# A Minibinder Meets a Bacterial Lipoprotein, Change by Change

Our target is a lipoprotein from Alphaproteobacteria.

Target sequence: MLGLAVALGCLATARAAEQELDKGKDGDIMFVTPSGNIGCHFIPKGGTSTYQPMTGGPELQCDRVEPAYVAVFLDHKGKAVKTENPGEQGCCSLEQKLEYGDSWSEDPFTCLSAKIGLTCTSSDGHGFFISKSKITVH

Starting binder, our first reference: QSAFSPDFYEFLNTPEYQLFLRMHPRFRRFMSALHFEAVDRMAENGLSATEETYERVRQEVMEENKDELRELMRKIGLEKFI

Co-folded model of the target and the binder:
């Protein structure tokens, strides 16, 4: 069963999979990568009822738990900012997953989830890459 | 037995808390989920949509989730509020 079903599926046209993610009641979007090591929060312009970004939004903030906790911020304009925080944060059973191989977009941000890491960019060309081995911002 | 000091509930209403949330994305996401549980509970029970009612229901939701919330708080330096 397994080998034959996979072979038939491989004849489909290759497409970049764009994943739709559920919005919260305030229009924000939360997701994690499949391992749970990287999580993200999209904040729409104007913020949410519980969080008001200093720039007014939209804002994308992602974090990495292992090997050390690091947060990366990306506003609609400007270079991503990396910030190191101590400690490990648990939880997030409630968060949807951006599956490996899939992309997600919510203007002005686009993220691509891959086993090697998460890549996110803003429409102005700035962005970041997060993996267990390195984090780069541009 | 209250799991959280009154100072913590006061902190949640400050601009400093907003800056703190910027620095702690996983905690922010967890607190957002508790917020919407409180709002949903108010709607389901026909409670008035006042700030006083919200603060009371939010405290109830936080107490129901105290074990996970306290663990998160310890990891990010908020143990003084426990």
């Amino acid at each position: 069963m397994l080998g034959l079903a996979v072979a038939l599926g491989c004849l489909a046209t290759a497409r970049a999979a764009e994943q739709e993610l559920d919005k919260g009641k305030d229009g924000d979007i939360m997701f994690v990568t499949p391992s749970g090591n990287i999580g993200c929060h999209f904040i729409p312009k104007g913020g949410t009822s519980t969080y008001q970004p200093m720039t007014g939004g939209p804002e994308l903030q992602c974090d990495r738990v292992e090997p050390a906790y690091v947060a990366v911020f990306l506003d609609h304009k400007g270079k991503a900012v990396k910030t190191e925080n101590p400690g490990e944060q648990g939880c997030c059973s409630l968060e949807q997953k951006l599956e490996y191989g899939d992309s997600w977009s919510e203007d002005p941000f686009t993220c691509l989830s891959a086993k090697i890491g998460l890549t996110c960019t803003s429409s102005d060309g700035h962005g970041f890459f997060i993996s267990k081995s390195k984090i780069t911002v541009h | 037995q209250s799991a959280f000091s009154p100072d913590f509930y006061e902190f949640l209403n400050t601009p400093e808390y907003q800056l703190f949330l910027r620095m702690h994305p996983r905690f922010r996401r967890f607190m957002s989920a508790l917020h919407f549980e409180a709002v949903d509970r108010m709607a389901e029970n026909g409670l008035s949509a006042t700030e006083e009612t919200y603060e009371r229901v939010r405290q109830e939701v936080m107490e129901e989730n105290k074990d996970e919330l306290r663990e998160l708080m310890r990891k990010i330096g908020l143990e003084k509020f426990i």

Every structure here is a computer model, and every verdict on binding is a prediction from scoring those modelled interfaces, not a measurement.

## 1. Tyrosine at positions 21 and 25

The first candidate carries tyrosine in place of Leu21 and tyrosine in place of Pro25. In the reference, the binder's Leu21, on helix 2, rests against the target's Tyr51. Pro25, at the start of helix 3, sits against the target's Gln61, Asp63 and Ala71.

Assuming the binder acquires both tyrosines, the complex with the target is predicted to be less stable, so the reference stays. The model finds no placement it trusts for the new side chains. One plausible reason is that both changes give up a compact, wholly nonpolar side chain.

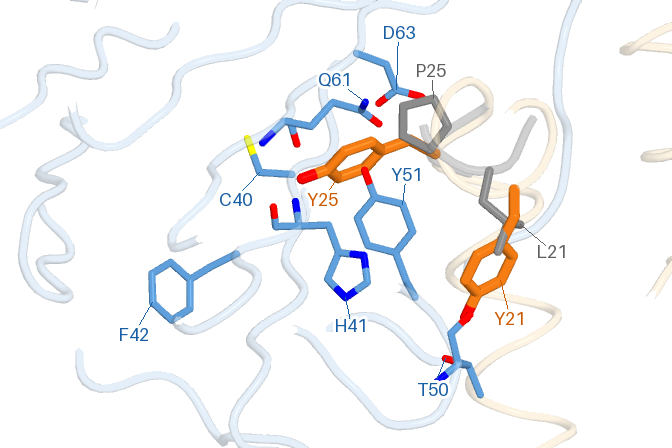
Tyrosine in place of Leu21 and Pro25, laid onto the earlier design's pose, with the old side chains in gray, the new ones in orange and target residues including Tyr51, Gln61 and Asp63 in blue. These views use one predicted model apiece and draw its polar contacts as dashes; a bond that most other predictions lack is treated as absent in the text.

## 2. Histidine at position 32

Next, a single change: histidine in place of Ser32, on helix 3. The binder's serine only grazes the target's Asp28 and Thr50.

The histidine change seems to help, by the model's prediction, and this candidate becomes the reference. His32 now hydrogen-bonds to the target's Asp28 and Thr50 and lies against Met30 and Thr48. A few neighboring contacts thin out, including one from Pro25 to Gln61. Histidine is larger than serine and still polar, which probably suits this mostly polar patch.

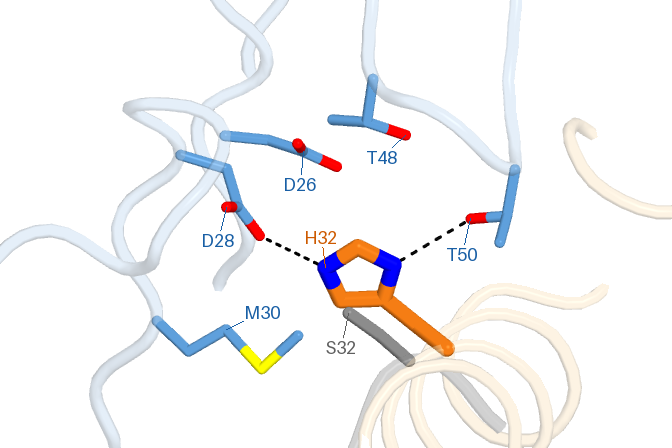
Histidine in place of Ser32, with the target's Asp26, Asp28, Met30, Thr48 and Thr50.

## 3. Serine at 18, tyrosine at 22

Now two changes on helix 2: serine in place of Gln18 and tyrosine in place of Arg22. The binder's Gln18 side chain hydrogen-bonds to the backbone of the target's Thr50 and Gln52. Arg22 packs against Tyr51 and Phe73 and forms salt bridges with Glu59 and Asp75.

The predicted affinity conferred by this pair trails that of the running best by a wide margin. The reference stands. No reliable interface emerges, so there are no new contacts to read. Losing a positive charge beside two acidic target residues may contribute, though the pair cannot be separated.

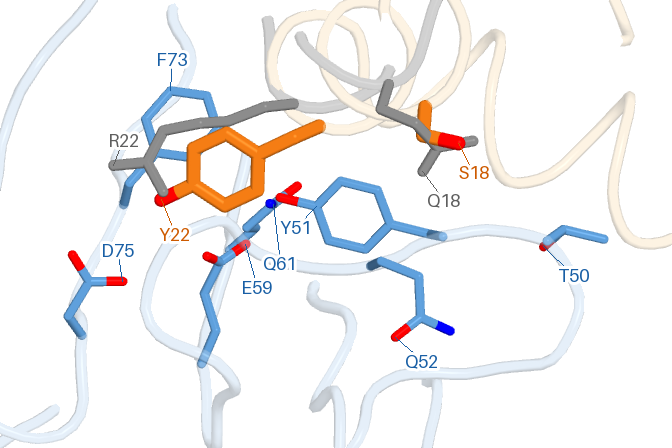
Serine in place of Gln18 and tyrosine in place of Arg22, laid onto the earlier design's pose, near the target's Thr50, Tyr51, Gln52, Glu59 and Asp75.

## 4. Phenylalanine at position 9

This candidate makes one change, phenylalanine in place of Tyr9 on helix 1. The binder's Tyr9 has no steady contact with the target, and the swap removes just one hydroxyl group.

Note: phenylalanine at 9 is expected to weaken the complex with the target, and severely. We keep the reference. The modelled interface is no longer dependable, yet no target contact accounts for that. The hydroxyl may matter inside the binder itself, but that is only an inference.

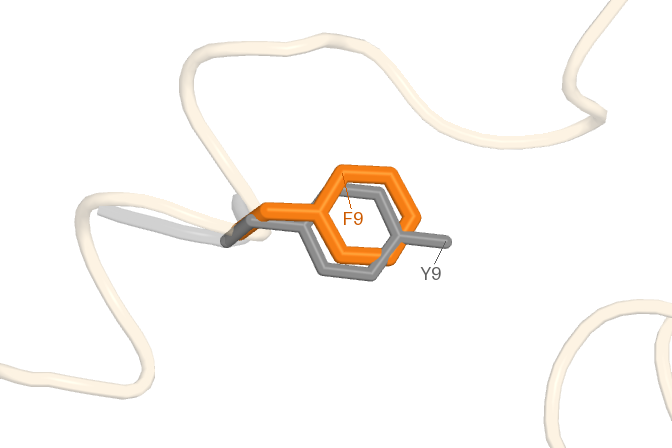
Phenylalanine in place of Tyr9, laid onto the earlier design's pose, with no target residue close enough to be drawn.

## 5. Serine at 18 and 25

Here serine comes in place of Gln18 and also in place of Pro25. Gln18 still holds the backbone of the target's Thr50 and Gln52, while the binder's Pro25 now packs on Ala71.

Serine at both positions in the binder: likely a much poorer binder than the running best, according to the model. The reference is unchanged. Again the new residues have no trustworthy placement. Serine is too short to replace glutamine's reach, and it is more polar than proline; either loss could matter.

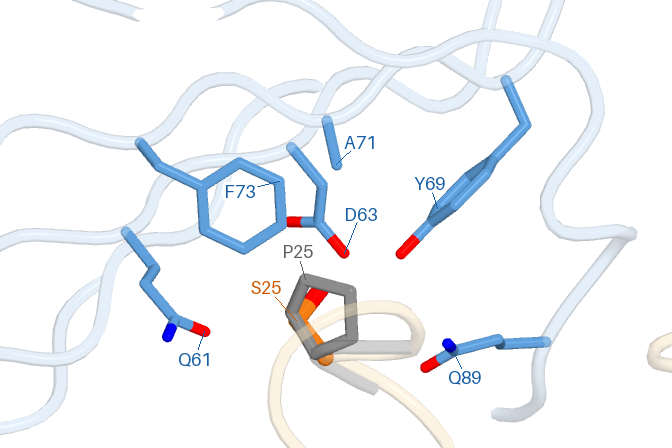
Serine in place of Pro25, laid onto the earlier design's pose, near the target's Gln61, Asp63, Tyr69, Ala71 and Gln89.

## 6. Four changes around the helix 2 end

Four changes arrive together: asparagine in place of Arg22, tyrosine in place of Met23, asparagine in place of His24, and phenylalanine in place of Leu72. In the reference, Arg22 pairs with the target's Glu59 and Asp75, Met23 packs on Thr83, His24 leans on Pro86, and Leu72, on helix 4, grazes Glu88 and Gly90.

Against the target, this set makes for a far worse binder in the prediction, and the reference holds. The model commits to no new interface. Asparagine carries no charge, so the salt bridges at 22 cannot survive, but three other changes share the blame.

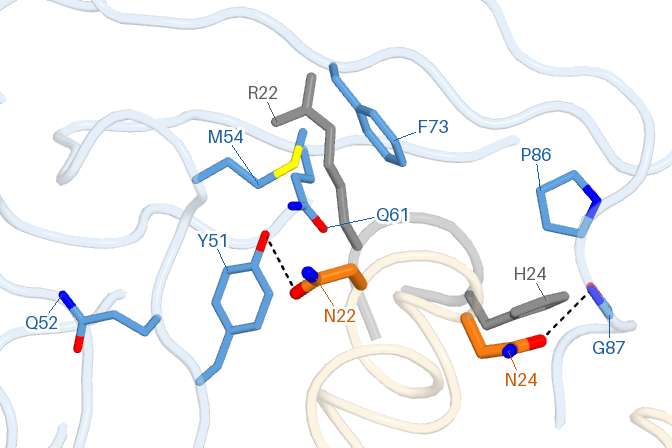
Asparagine in place of Arg22 and His24, near the target's Tyr51, Gln61, Phe73 and Pro86.

## 7. Aromatics at 28 and 32

Helix 3 takes tyrosine in place of Arg28 and tryptophan in place of His32. The binder's Arg28 hydrogen-bonds to the target's His41 and Gln61 and packs on His41 and Tyr51. His32 is the residue we met earlier, bonded to Asp28 and Thr50.

Assuming the binder acquires both aromatics, the complex is predicted to be far less stable, and the reference remains. Neither side chain settles convincingly. Tryptophan is much bulkier than histidine and may not fit this polar patch, though the two changes are not tested apart.

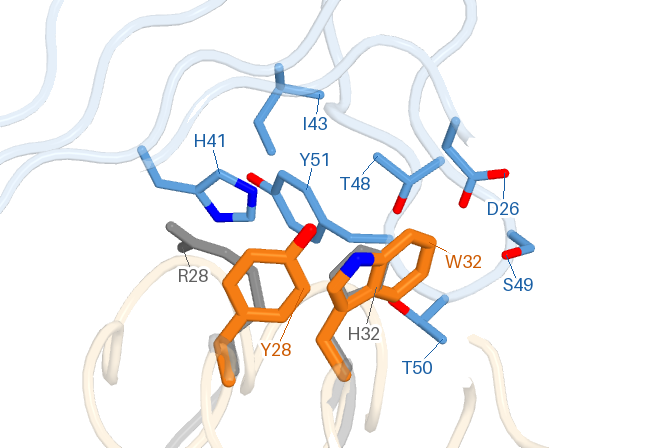
Tyrosine in place of Arg28 and tryptophan in place of His32, laid onto the earlier design's pose, near the target's Asp26, His41, Thr48, Thr50 and Tyr51.

## 8. Four changes from 22 to 36

This candidate has glutamate in place of Arg22, glutamine in place of Arg26, alanine in place of Phe27, and isoleucine in place of Phe36. Arg22 keeps its acidic partners. The binder's Arg26 forms a salt bridge with the target's Asp63 and hydrogen-bonds to the backbone of Gly90. Phe27 has no steady contact, and Phe36 packs on Lys25 and Asp26.

The fourfold change seems to hurt badly, as modelled, so the reference stays. No interface can be read with confidence. Glutamate at 22 would bring a negative charge toward the target's negative Glu59 and Asp75, a likely contributor.

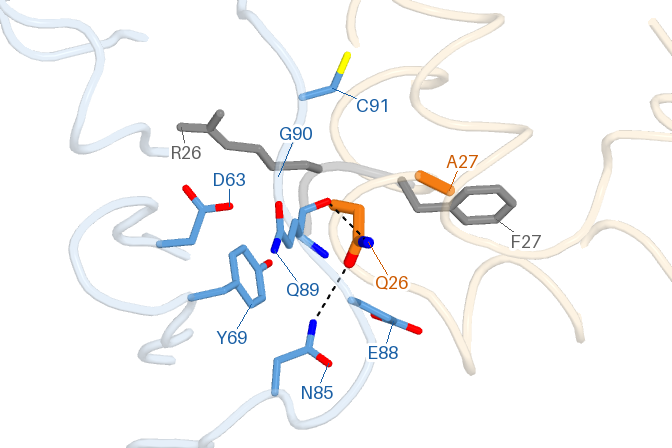
Glutamine in place of Arg26 and alanine in place of Phe27, near the target's Asp63, Tyr69, Glu88, Gln89 and Gly90.

## 9. Alanine at 23, lysine at 33

Two changes: alanine in place of Met23 and lysine in place of Ala33. Met23 packs on the target's Thr83; the binder's Ala33, on helix 3, has no steady contact.

The predicted affinity conferred by this pair exceeds that of the running best, and the candidate becomes the new reference. The contacts themselves are modest: Ala23 just reaches Asn85, and Lys33 lightly touches Glu95. Opposite charges at 33 and Glu95 may help, but the pair cannot be split.

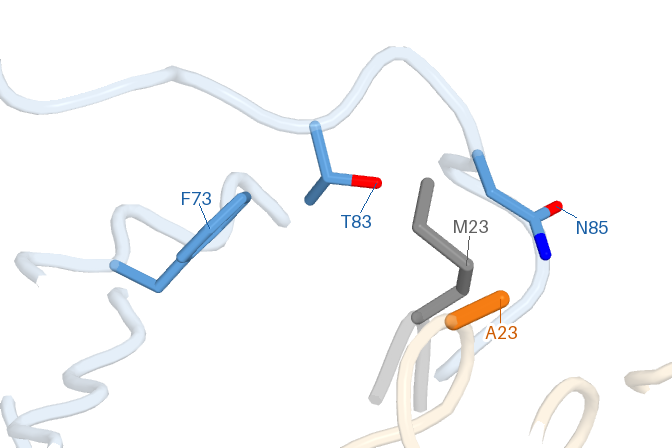
Alanine in place of Met23, near the target's Phe73, Thr83 and Asn85.

## 10. Tyrosine at 24, arginine at 59

Next come tyrosine in place of His24, in the loop between helices 2 and 3, and arginine in place of Gln59 on helix 4. The binder's His24 hydrogen-bonds to the target's Glu88, while Gln59 touches nothing steadily.

Note: this pair is expected to weaken the complex with the target. The reference is kept. Tyr24 packs on Glu88 instead of hydrogen-bonding to it, and Arg59 still makes no steady contact. That small trade does not clearly explain the loss.

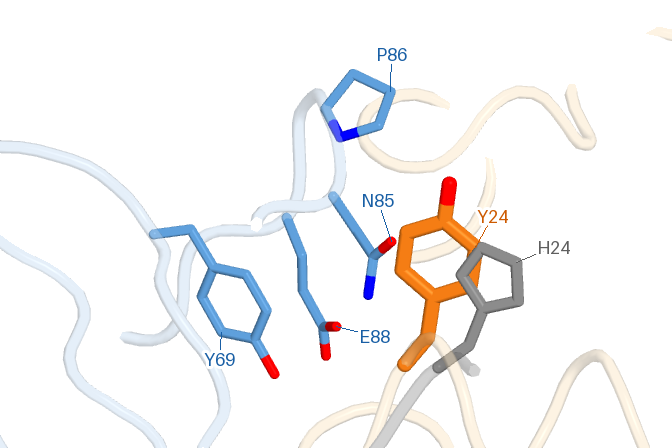
Tyrosine in place of His24, near the target's Tyr69, Asn85, Pro86 and Glu88.

## 11. Threonine at 21, methionine at 33

We return to two familiar positions, with threonine in place of Leu21 and methionine in place of Lys33. Leu21 packs on the target's Tyr51, and Lys33 lightly touches Glu95.

Threonine and methionine in the binder: likely a far poorer binder than the running best, says the model. The reference stands. The interface is no longer resolved with confidence. Threonine offers less nonpolar surface to Tyr51 and methionine drops a charge near Glu95, but which matters more is open.

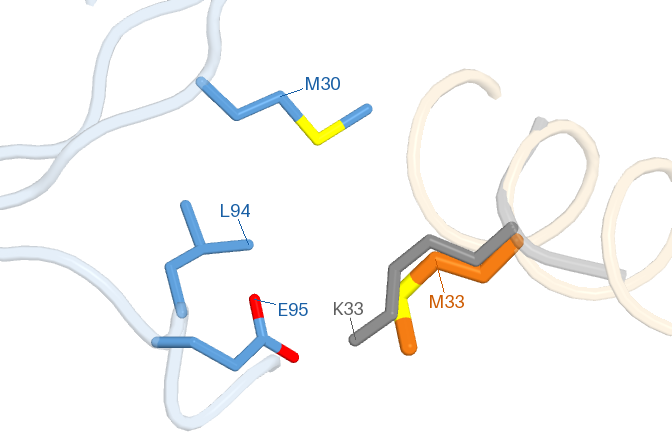
Methionine in place of Lys33, laid onto the earlier design's pose, near the target's Met30, Leu94 and Glu95.

## 12. Three tyrosines and a leucine

Four changes again: tyrosine in place of Gln18, of Arg22 and of Arg29, plus leucine in place of His35. Gln18 and Arg22 keep their earlier partners. The binder's Arg29 packs on the target's Met30 and His41 and forms a salt bridge with Asp63. His35 hydrogen-bonds to Ser49.

Against the target, this set makes for a far worse binder, again as predicted, and the reference does not move. No credible contacts replace the old ones. Two positive charges facing acidic residues disappear at once, a likely part of the trouble.

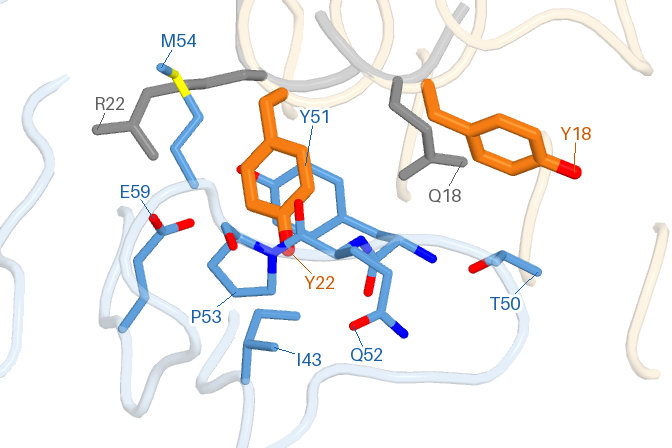
Tyrosine in place of Gln18 and Arg22, laid onto the earlier design's pose, near the target's Thr50, Tyr51, Gln52, Met54 and Glu59.

## 13. Glutamine at 19, leucine at 30

This candidate has glutamine in place of Leu19 and leucine in place of Phe30. The binder's Leu19 barely reaches the target's Met54, and Phe30 has no steady contact.

Assuming the binder acquires both, the complex is predicted to be more stable, and we have a new reference. Curiously, neither new residue touches the target steadily. The contacts do not explain the gain, and the two changes are never separated.

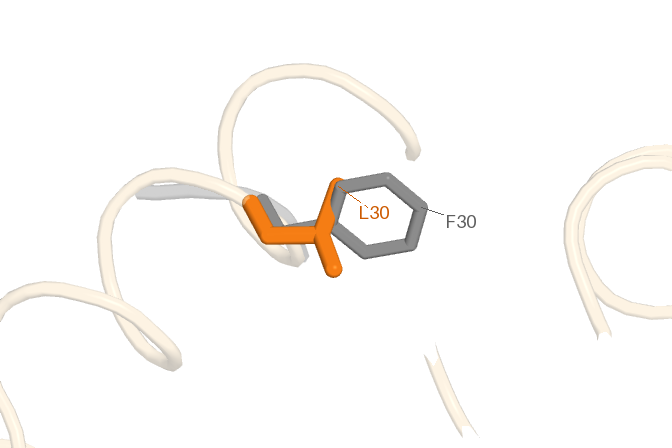
Leucine in place of Phe30, laid onto the earlier design's pose, with no target residue close enough to be drawn.

## 14. Two arginines replaced

Now asparagine comes in place of Arg22 and alanine in place of Arg26. Arg22 bridges to the target's Glu59 and Asp75, and its backbone hydrogen-bonds to Gln61. Arg26 bridges to Asp63 and its side chain holds the backbone of Gly90.

The double change seems to hurt a great deal in the model's estimate, so the reference remains. The predicted pose is not dependable. Both replacements are uncharged, which probably leaves the target's acidic residues without partners.

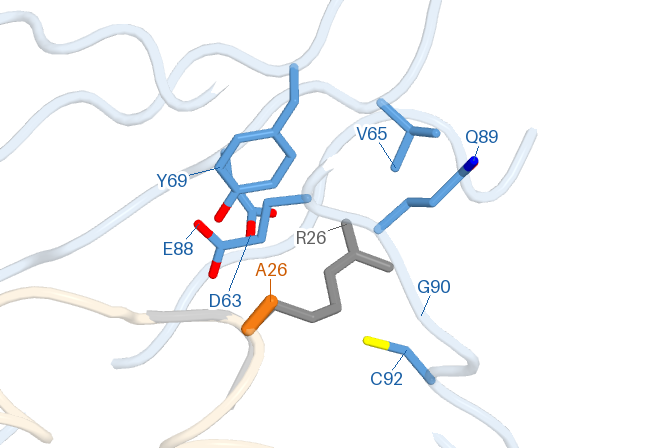
Alanine in place of Arg26, laid onto the earlier design's pose, near the target's Asp63, Tyr69, Glu88, Gln89 and Gly90.

## 15. Methionine at 27, lysine at 29

Here methionine stands in place of Phe27 and lysine in place of Arg29. Phe27 only brushes the target's Glu88. Arg29 packs on Met30 and His41 and pairs with Asp63.

The predicted affinity conferred by this pair trails far behind that of the running best, and the reference stays. No new contact can be trusted. Lysine keeps the positive charge, so charge alone may not be enough at 29, unless the methionine is to blame.

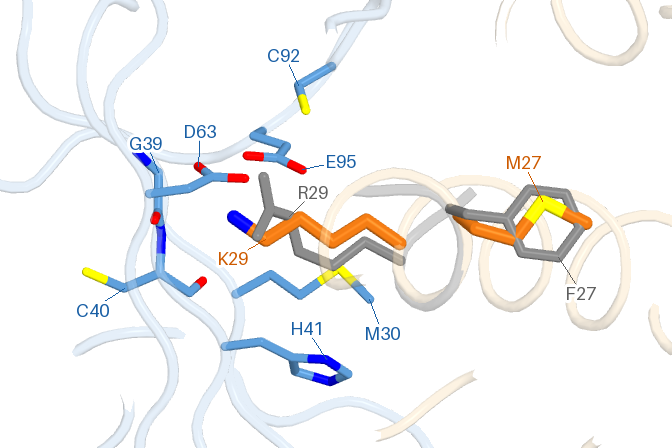
Methionine in place of Phe27 and lysine in place of Arg29, laid onto the earlier design's pose, near the target's Met30, His41, Asp63 and Glu95.

## 16. Leucine at 23, lysine at 28

Two changes follow: leucine in place of Ala23 and lysine in place of Arg28. Ala23 makes a backbone hydrogen bond to the target's Asn85. Arg28 hydrogen-bonds to His41 and Gln61, packs on Tyr51 and Gln61, and forms a salt bridge with Glu59.

Note: this pair is expected to leave the complex with the target about unchanged, and the reference is retained. Leu23 keeps the backbone bond. Lys28 keeps both hydrogen bonds and the Tyr51 contact but not the salt bridge, which therefore seems dispensable here.

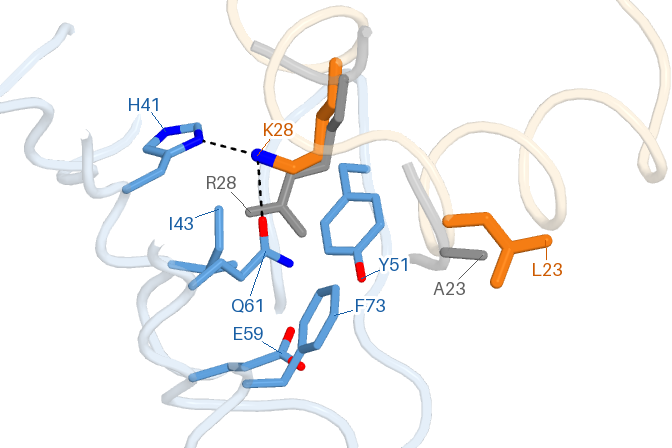
Leucine in place of Ala23 and lysine in place of Arg28, near the target's His41, Tyr51, Glu59 and Gln61.

## 17. Glutamate at position 15

A single change on helix 2: glutamate in place of Pro15. The binder's proline has no steady contact with the target.

Glutamate at 15 in the binder: likely a much poorer binder than the running best, on this prediction. The reference holds, and the modelled interface loses its reliability. Contacts offer no explanation, though swapping a nonpolar residue for a charged one may disturb the binder itself.

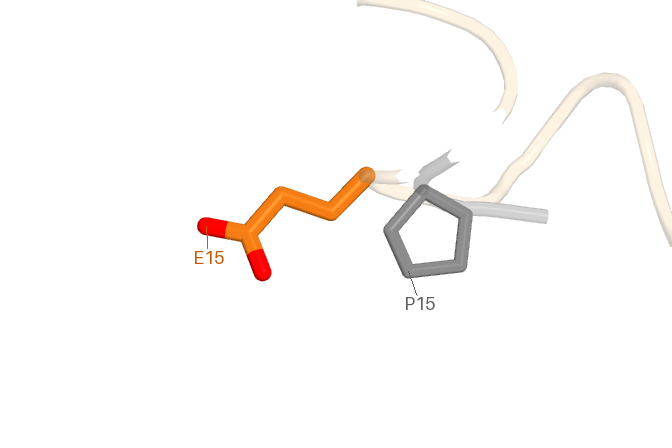
Glutamate in place of Pro15, with no target residue close enough to be drawn.

## 18. Four changes across three helices and a loop

This candidate combines glycine in place of Tyr17, tyrosine in place of His24, aspartate in place of Phe36, and alanine in place of Lys66. Tyr17 and Lys66 have no steady contacts, His24 barely meets the target's Asn85 and Glu88, and Phe36 packs on Lys25 and Asp26.

Against the target, the set makes for a far better binder, as computed, and it becomes the reference. Asp36 packs on Gly24 and Lys25 and hydrogen-bonds to Lys25's backbone, while Tyr24 packs on Gln89. A negative residue beside positive Lys25 is a sensible match, despite the like charge of nearby Asp28. Still, the gain belongs to all four changes together.

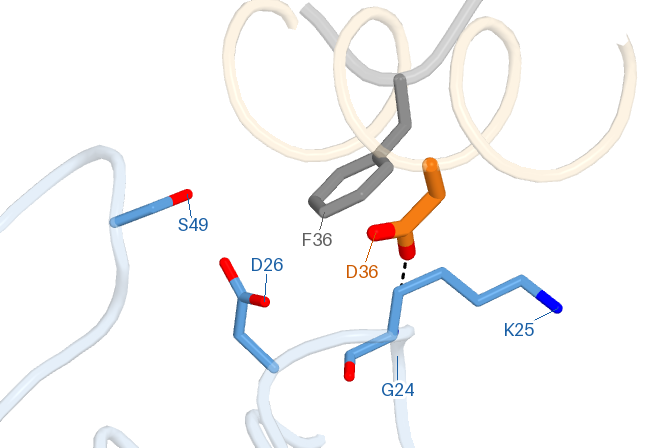
Aspartate in place of Phe36, near the target's Gly24, Lys25, Asp26 and Ser49.

## 19. Serine at 28, isoleucine at 70

Finally, serine comes in place of Arg28 and isoleucine in place of Arg70. Arg28 hydrogen-bonds to the target's His41 and Gln61 and packs on His41 and Tyr51; Arg70, on helix 4, has no steady contact.

Assuming the binder acquires both, the complex is predicted to be about as stable as before, so the reference stays. Ser28 barely touches Tyr51, and Ile70 touches nothing steadily. Tyr24 gains contacts with Asn85 and Pro86, which may offset what is lost.

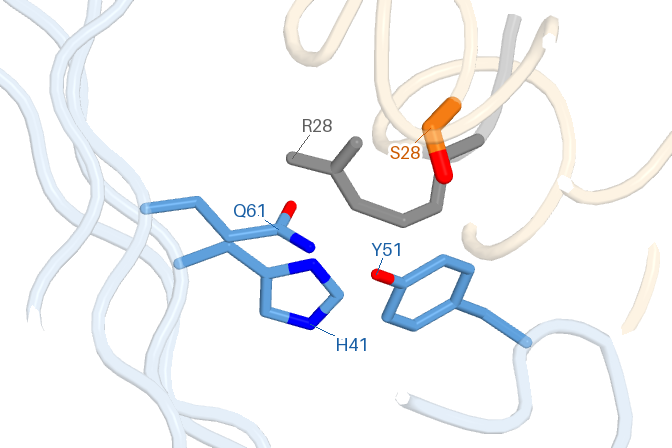
Serine in place of Arg28, near the target's His41, Tyr51 and Gln61.

## The best design

The best candidate overall is the one with Gly17, Tyr24, Asp36 and Ala66, built on the earlier gains. It is predicted to be far better than the starting binder.

Final sequence: QSAFSPDFYEFLNTPEGQQFLRAYPRFRRLMHKLHDEAVDRMAENGLSATEETYERVRQEVMEENADELRELMRKIGLEKFI

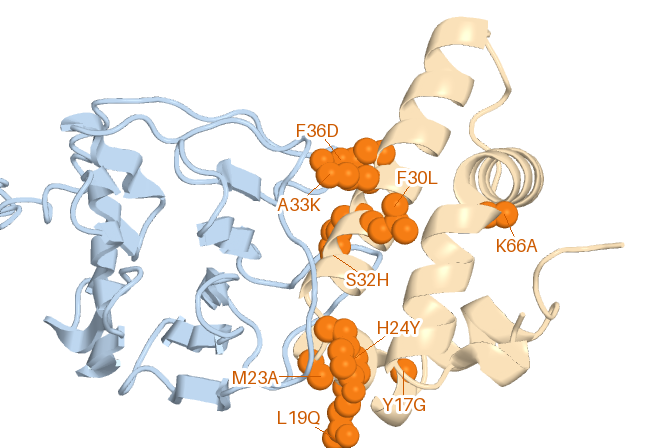
The whole final complex, with the target in pale blue, the binder in pale orange and the side chains that differ from the start as orange spheres.

## What this target wants from a binder

The predictions favor positive charge on the binder opposite the target's acidic residues. In the final model Arg22 pairs with Glu59, Arg29 with Asp63 and Lys33 with Glu95, while Arg26 packs on Gln89 and Gly90. Every replacement tried at 22, 26 or 29 loses, including lysine at 29, though always in company.

Around the target's Lys25 the preference flips: Asp36 and Asp40 both suit it. Position 32 wants histidine, the clearest lesson here because that change was tested alone. Gln18 is best kept for its hold on the backbone of Thr50 and Gln52, and Leu21 and Pro25 are best kept compact and nonpolar, again with the doubt that comes from combined changes.

Some positions are forgiving. Arg28 gives way to lysine or serine with little predicted cost, and position 23 accepts alanine or leucine. Tyrosine at 24 depends on its company, losing in one set and winning in another.

What to avoid, then, is stripping or reversing the arginines' charge, crowding position 32 with tryptophan, and assuming that residues far from the target are free to change. Tyr9 and Pro15 touch nothing steadily, yet changing either one alone is predicted to be very costly.